# Substitutions in an antibody against het-e4s

The target is the beta transducin-like protein het-e4s from leotiomyceta, possibly a single domain of it: MGPEHTSTLNTVNNLGILYADQGKMAEAEAMYRRALEGYEKAWGPEHTSTLDTVNNMGVLYKNQGMMAEAEAMYRRALEGYEKAWGPEHPSTLGTVNNLGNLYKDQGKMAEAEALFRQVRNEKS

The starting design is an antibody Fv: VH: QVQLQESGPGLVKPSETLSLTCTVSGFSVTSYRLHWVRQAPGKGLEWLGVIDRDGDTDYNTPFTSRLTISVDTSKNQFSLKLSSVTAADTAVYYCARDRIYSGYHWGQGTLVTVSS VL: EIVLTQSPDFQSVTPKEKVTITCRASQSVGTFLHWYQQKPDQSPKLLIKHATSLHSGIPSRFSGSGSGTDFTLTINSLEAEDAATYYCQQDLSEPETFGQGTKLEIK

Nothing here is measured, as both structures and outcomes are computed predictions. Residues are numbered sequentially along each chain, not by an antibody scheme.

The antibody sits on a mostly helical surface. Heavy-chain Ile100 rests against target Leu78, Glu82, Pro87 and Gln118, while heavy-chain Tyr32 hydrogen-bonds to Glu82. Light-chain Phe32 and Leu92 cover the patch around target Glu111. Heavy-chain Arg53 and Arg97 and light-chain Lys49 form salt bridges with target Glu88, Glu82 and Glu79, respectively. Each trial modifies the best design so far, called the reference, and is compared with it.

1. Light-chain L92S: a far worse predicted binder. Leu92 lies against target Ala110 and Glu111, and with serine the antibody cannot be placed reliably. A small polar side chain probably cannot replace leucine's nonpolar cover.

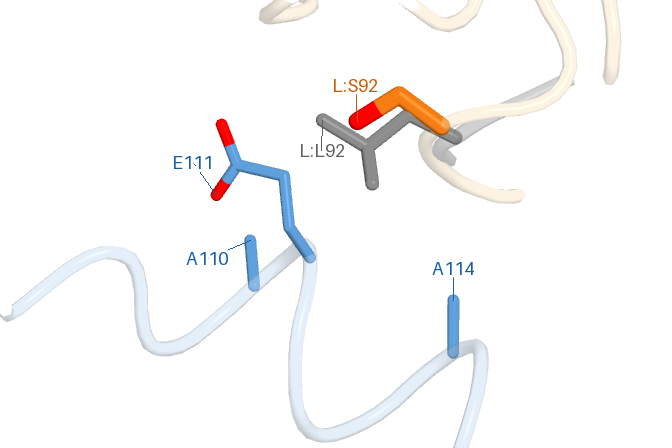
Light-chain L92S laid onto the earlier pose, with the old side chain gray, the new one orange, and target Ala110, Glu111 and Ala114 blue. Here and below, any dashes link polar atoms that lie close in one sampled model; only those that persist from model to model count as bonds in the text.

2. Here is the call for heavy-chain I100V: predicted binding is sharply down. Isoleucine reaches target Leu78, Glu82, Pro87 and Gln118, whereas the valine variant has no dependable pose. Valine is just one carbon smaller, which suggests that this site needs close filling.

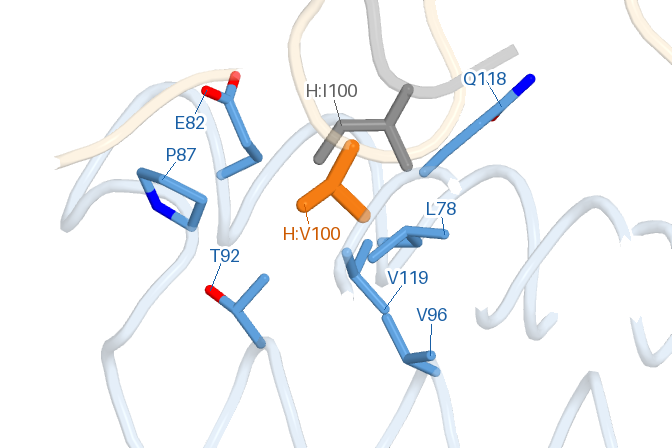
Heavy-chain I100V among target Leu78, Glu82, Pro87 and Gln118.

3. In our computational screen, light-chain D91R is predicted to strengthen binding. Aspartate makes no lasting contact, but the longer arginine reaches target Gln118. Heavy-chain Arg33 also settles against target Arg117 and Gln118, while heavy-chain Ile100 and Tyr101 lose contact with target Gln118 and Ala114, respectively. The gain may reflect both reach and rearrangement. This variant becomes the reference.

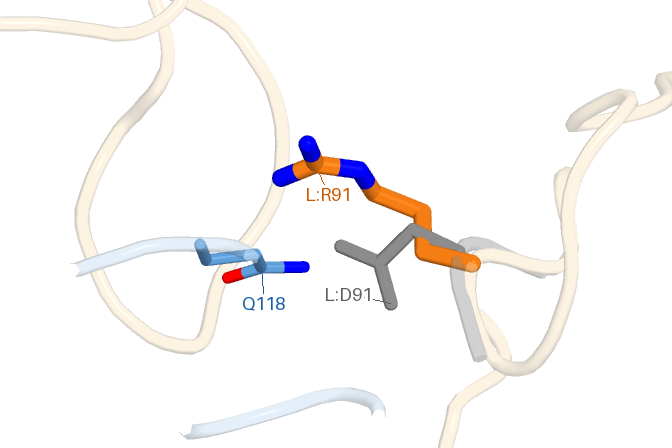
Light-chain D91R beside target Gln118.

4. Status of light-chain S93R: predicted affinity stays near that of the reference. Serine only grazes target Arg117, and arginine merely brushes it and Ala110. Neither engages firmly, and Ser93 stays.

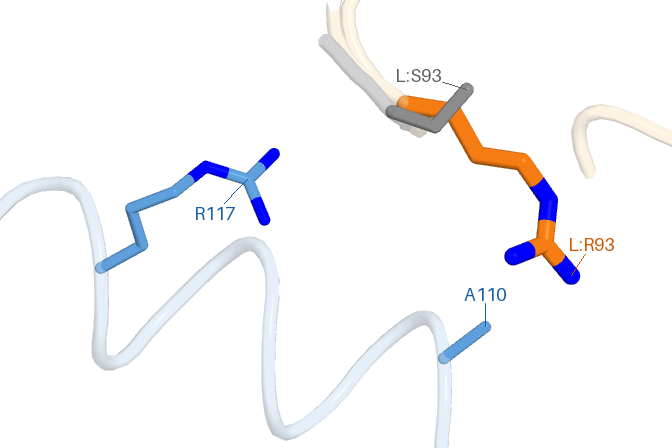
Light-chain S93R near target Ala110 and Arg117.

5. Light-chain R91S: a worse predicted binder. Serine gives up the contact with target Gln118, the antibody shifts, and heavy-chain Tyr32 loses its hydrogen bond to target Glu82. New contacts elsewhere apparently fail to compensate. Like aspartate, serine seems too short here.

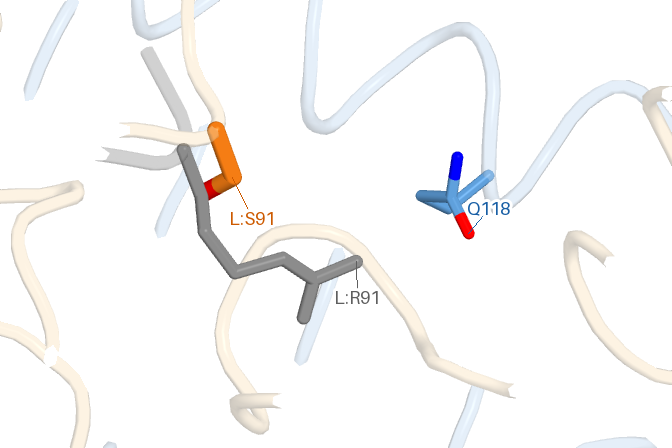
Light-chain R91S beside target Gln118.

6. The call for light-chain H50Q is that predicted binding is flat. Histidine leans on target Arg75, while glutamine scarcely reaches it, suggesting that this contact contributes little. The reference keeps histidine.

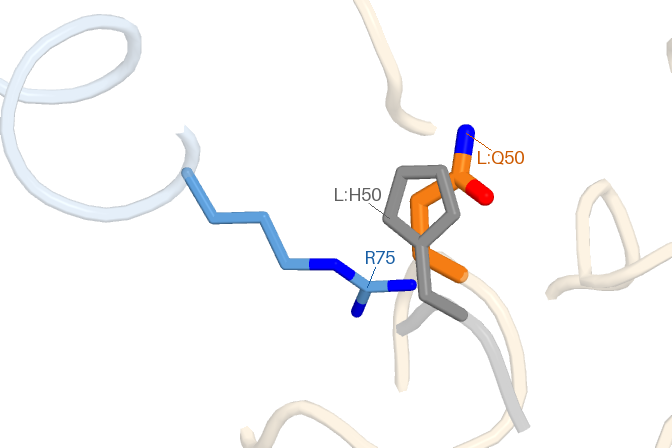
Light-chain H50Q beside target Arg75.

7. In our screen, light-chain G30K is predicted to weaken binding greatly. Glycine hardly meets target Glu111, and lysine presses against it. However, light-chain Leu92 loses that glutamate, and light-chain Phe32 loses target Tyr103. Despite its complementary charge, lysine may crowd its neighbours out of place.

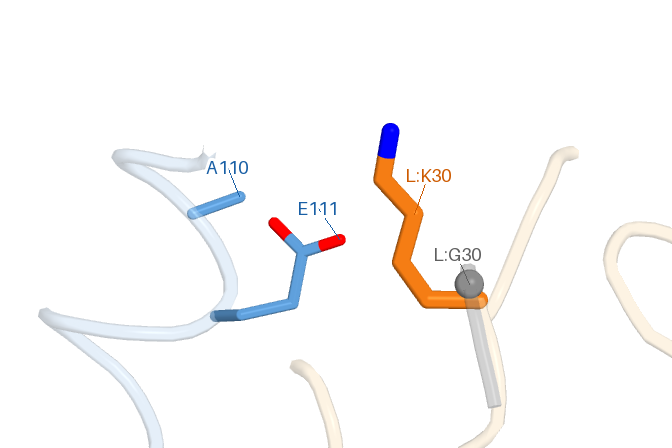
Light-chain G30K near target Ala110 and Glu111.

8. Status of light-chain H55K: modelled affinity is retained. Histidine sits at the fringe of target Glu79, and lysine finds no steady partner. A nearby opposite charge does not guarantee a salt bridge, and the substitution is set aside.

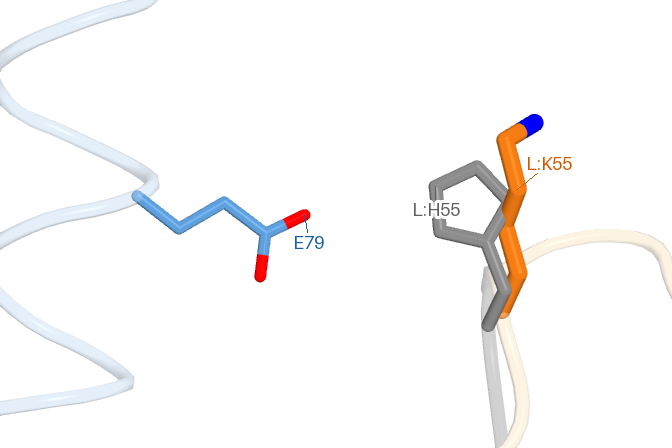
Light-chain H55K near target Glu79.

9. Heavy-chain Y101L: a better predicted binder, and the new reference. Tyrosine hydrogen-bonds to target Glu71 and Tyr103 and lies among Arg75, Leu78, Leu99 and Leu115. Leucine gives up those bonds but keeps contact with Arg75 and Leu115, plus a backbone hydrogen bond to target Gln118. Meanwhile, target Glu82 trades its bonds with heavy-chain Tyr32 and Arg97 for one with the backbone of heavy-chain Ile100. A compact nonpolar side chain may fit this leucine-rich site more comfortably, even with fewer contacts.

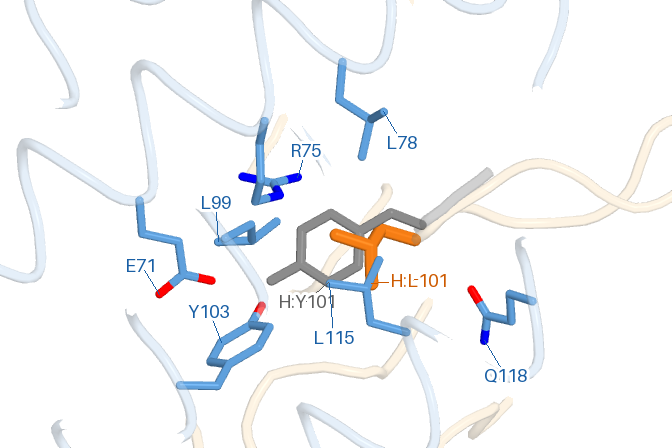
Heavy-chain Y101L among target Glu71, Arg75, Leu78, Leu99, Tyr103 and Leu115.

10. Here is the call for light-chain E94W: predicted binding is down. Glutamate forms a salt bridge with target Arg117, which tryptophan only skims. A bulky neutral ring seems poorly suited to this charged spot.

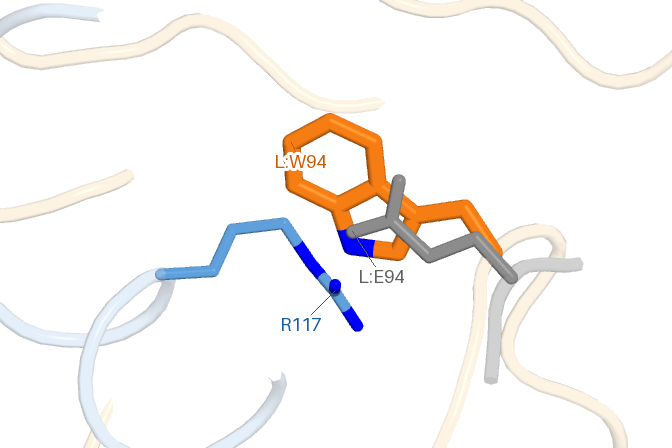
Light-chain E94W beside target Arg117.

11. In our screen, light-chain S53N is predicted to leave binding about unchanged. Serine hydrogen-bonds to target Arg75, while asparagine makes only glancing contact, so that bond appears dispensable. The reference stands.

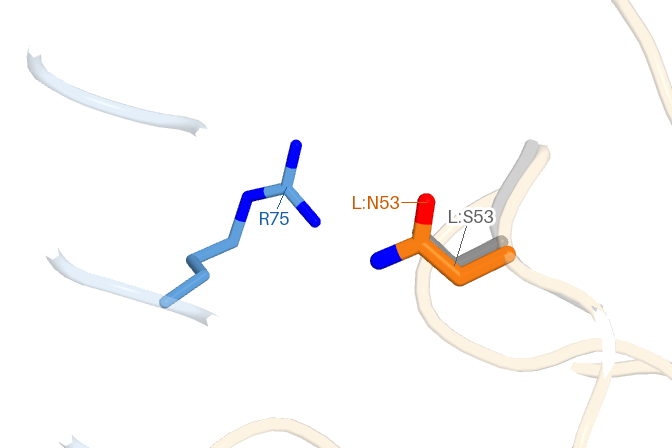
Light-chain S53N beside target Arg75.

12. Status of heavy-chain D98A + heavy-chain R99G + light-chain S53T: predicted affinity improves over the reference. Asp98 and Arg99 only brush the target. Their replacements touch it as little or less, and Thr53 preserves the hydrogen bond to target Arg75. Elsewhere, heavy-chain Tyr32 regains its bond to target Glu82 and heavy-chain Asp54 engages target Asn121 and Glu122, although backbone bonds to target Gln118 are lost. Smaller side chains may let the heavy-chain loop resettle, but no single substitution can be credited. All three carry forward.

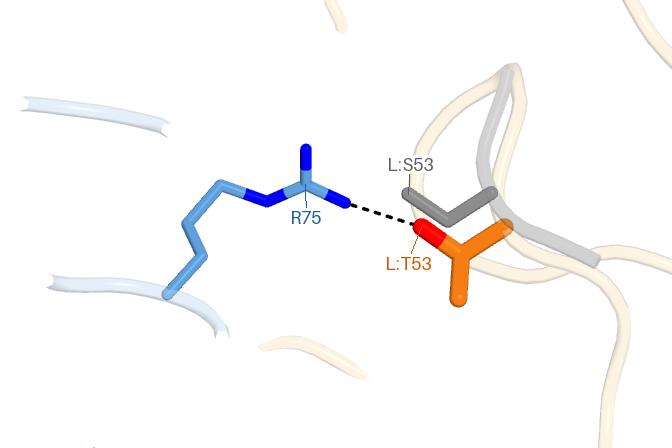
Light-chain S53T beside target Arg75.

13. Heavy-chain R33Y: a far worse predicted binder. Arginine lies along target Arg117 and Gln118 despite sharing a charge with the former. Tyrosine removes that repulsion and hydrogen-bonds to the Arg117 backbone, yet loses the packing. The salt bridge from light-chain Glu94 and the hydrogen bond from heavy-chain Tyr32 also vanish. An awkward-looking charge may therefore be supporting a wider network.

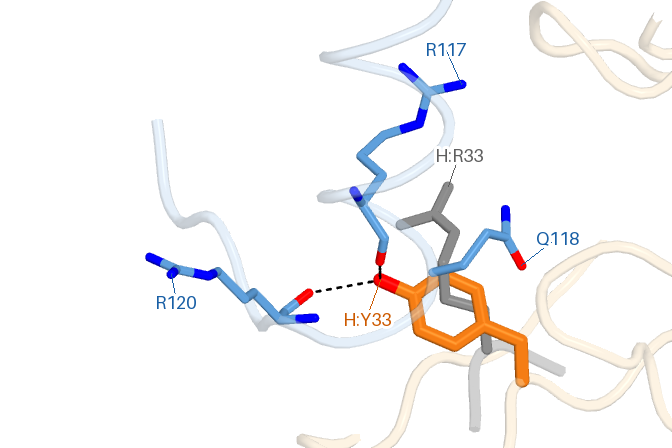
Heavy-chain R33Y near target Arg117, Gln118 and Arg120.

14. The call for heavy-chain L101D + light-chain T53S + light-chain L92F is that predicted binding is sharply down. Asp101 gains a salt bridge with target Arg75 but loses Leu78 and Leu99. Ser53 drops the hydrogen bond to Arg75, while Phe92 keeps leucine's contacts and adds target Ala114. Placing a charge among leucines is a plausible cause, though the combined change cannot establish it.

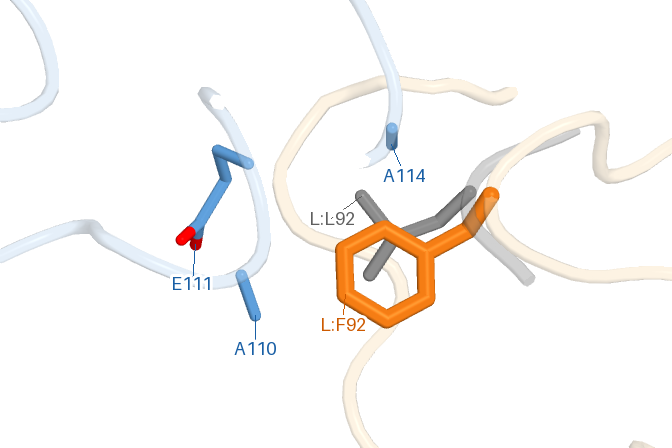
Light-chain L92F near target Ala110, Glu111 and Ala114.

15. In our screen, light-chain S93T is predicted to leave binding much the same. Threonine, like serine, only grazes target Arg117, so its extra methyl group seems to find no use. Ser93 remains.

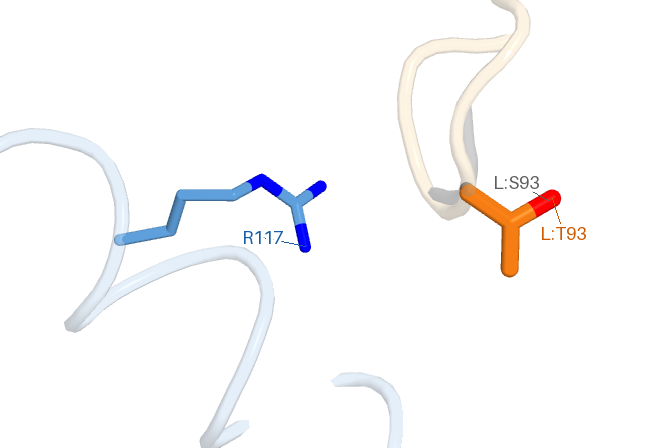
Light-chain S93T near target Arg117.

16. Status of light-chain E94D: predicted affinity is retained, and the reference stands. The shorter aspartate loses the salt bridge with target Arg117, so that loss alone is unlikely to explain the tryptophan result. A nearby negative charge, or simply modest size, may suffice.

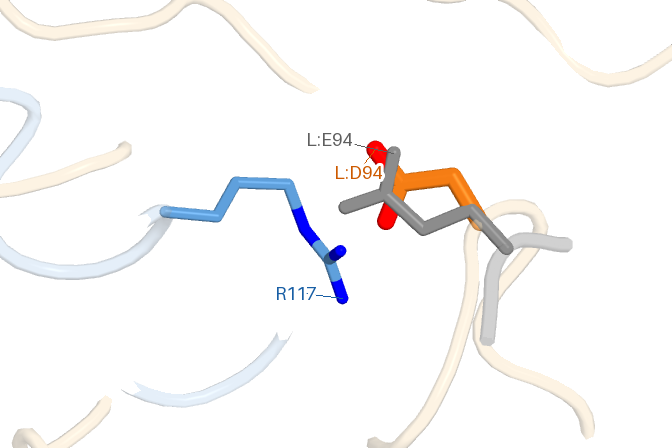
Light-chain E94D beside target Arg117.

The best design overall comes from trial 12: VH: QVQLQESGPGLVKPSETLSLTCTVSGFSVTSYRLHWVRQAPGKGLEWLGVIDRDGDTDYNTPFTSRLTISVDTSKNQFSLKLSSVTAADTAVYYCARAGILSGYHWGQGTLVTVSS VL: EIVLTQSPDFQSVTPKEKVTITCRASQSVGTFLHWYQQKPDQSPKLLIKHATTLHSGIPSRFSGSGSGTDFTLTINSLEAEDAATYYCQQRLSEPETFGQGTKLEIK

It carries heavy-chain D98A + R99G + Y101L and light-chain S53T + D91R. It is predicted to bind far better than the start, and its interface is modelled with confidence.

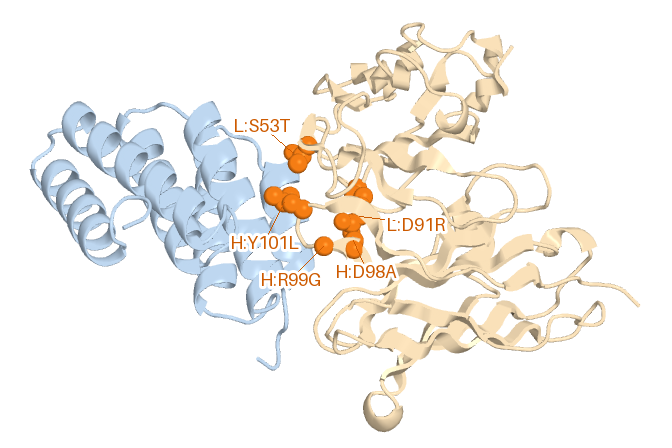
The final complex, with the target pale blue, the antibody pale orange, and side chains that differ from the start as orange spheres.

Against this target, the predictions favor closely fitted nonpolar side chains: heavy-chain Ile100 by target Leu78 and Pro87, heavy-chain Leu101 among the target's leucines, and light-chain Leu92 over target Ala110 and Glu111. Around target Arg117 and Gln118, they favor long arginines at heavy-chain 33 and light-chain 91, with an acidic residue at light-chain 94. Small residues at heavy-chain 98 and 99 are supported only together with light-chain Thr53. Light-chain 50, 53, 55 and 93 tolerate the single substitutions tried. The predictions argue against shortening heavy-chain Ile100 or light-chain Arg91 and Leu92, adding bulk at light-chain 30 or 94, placing tyrosine at heavy-chain 33 and, less certainly, putting a negative charge at heavy-chain 101.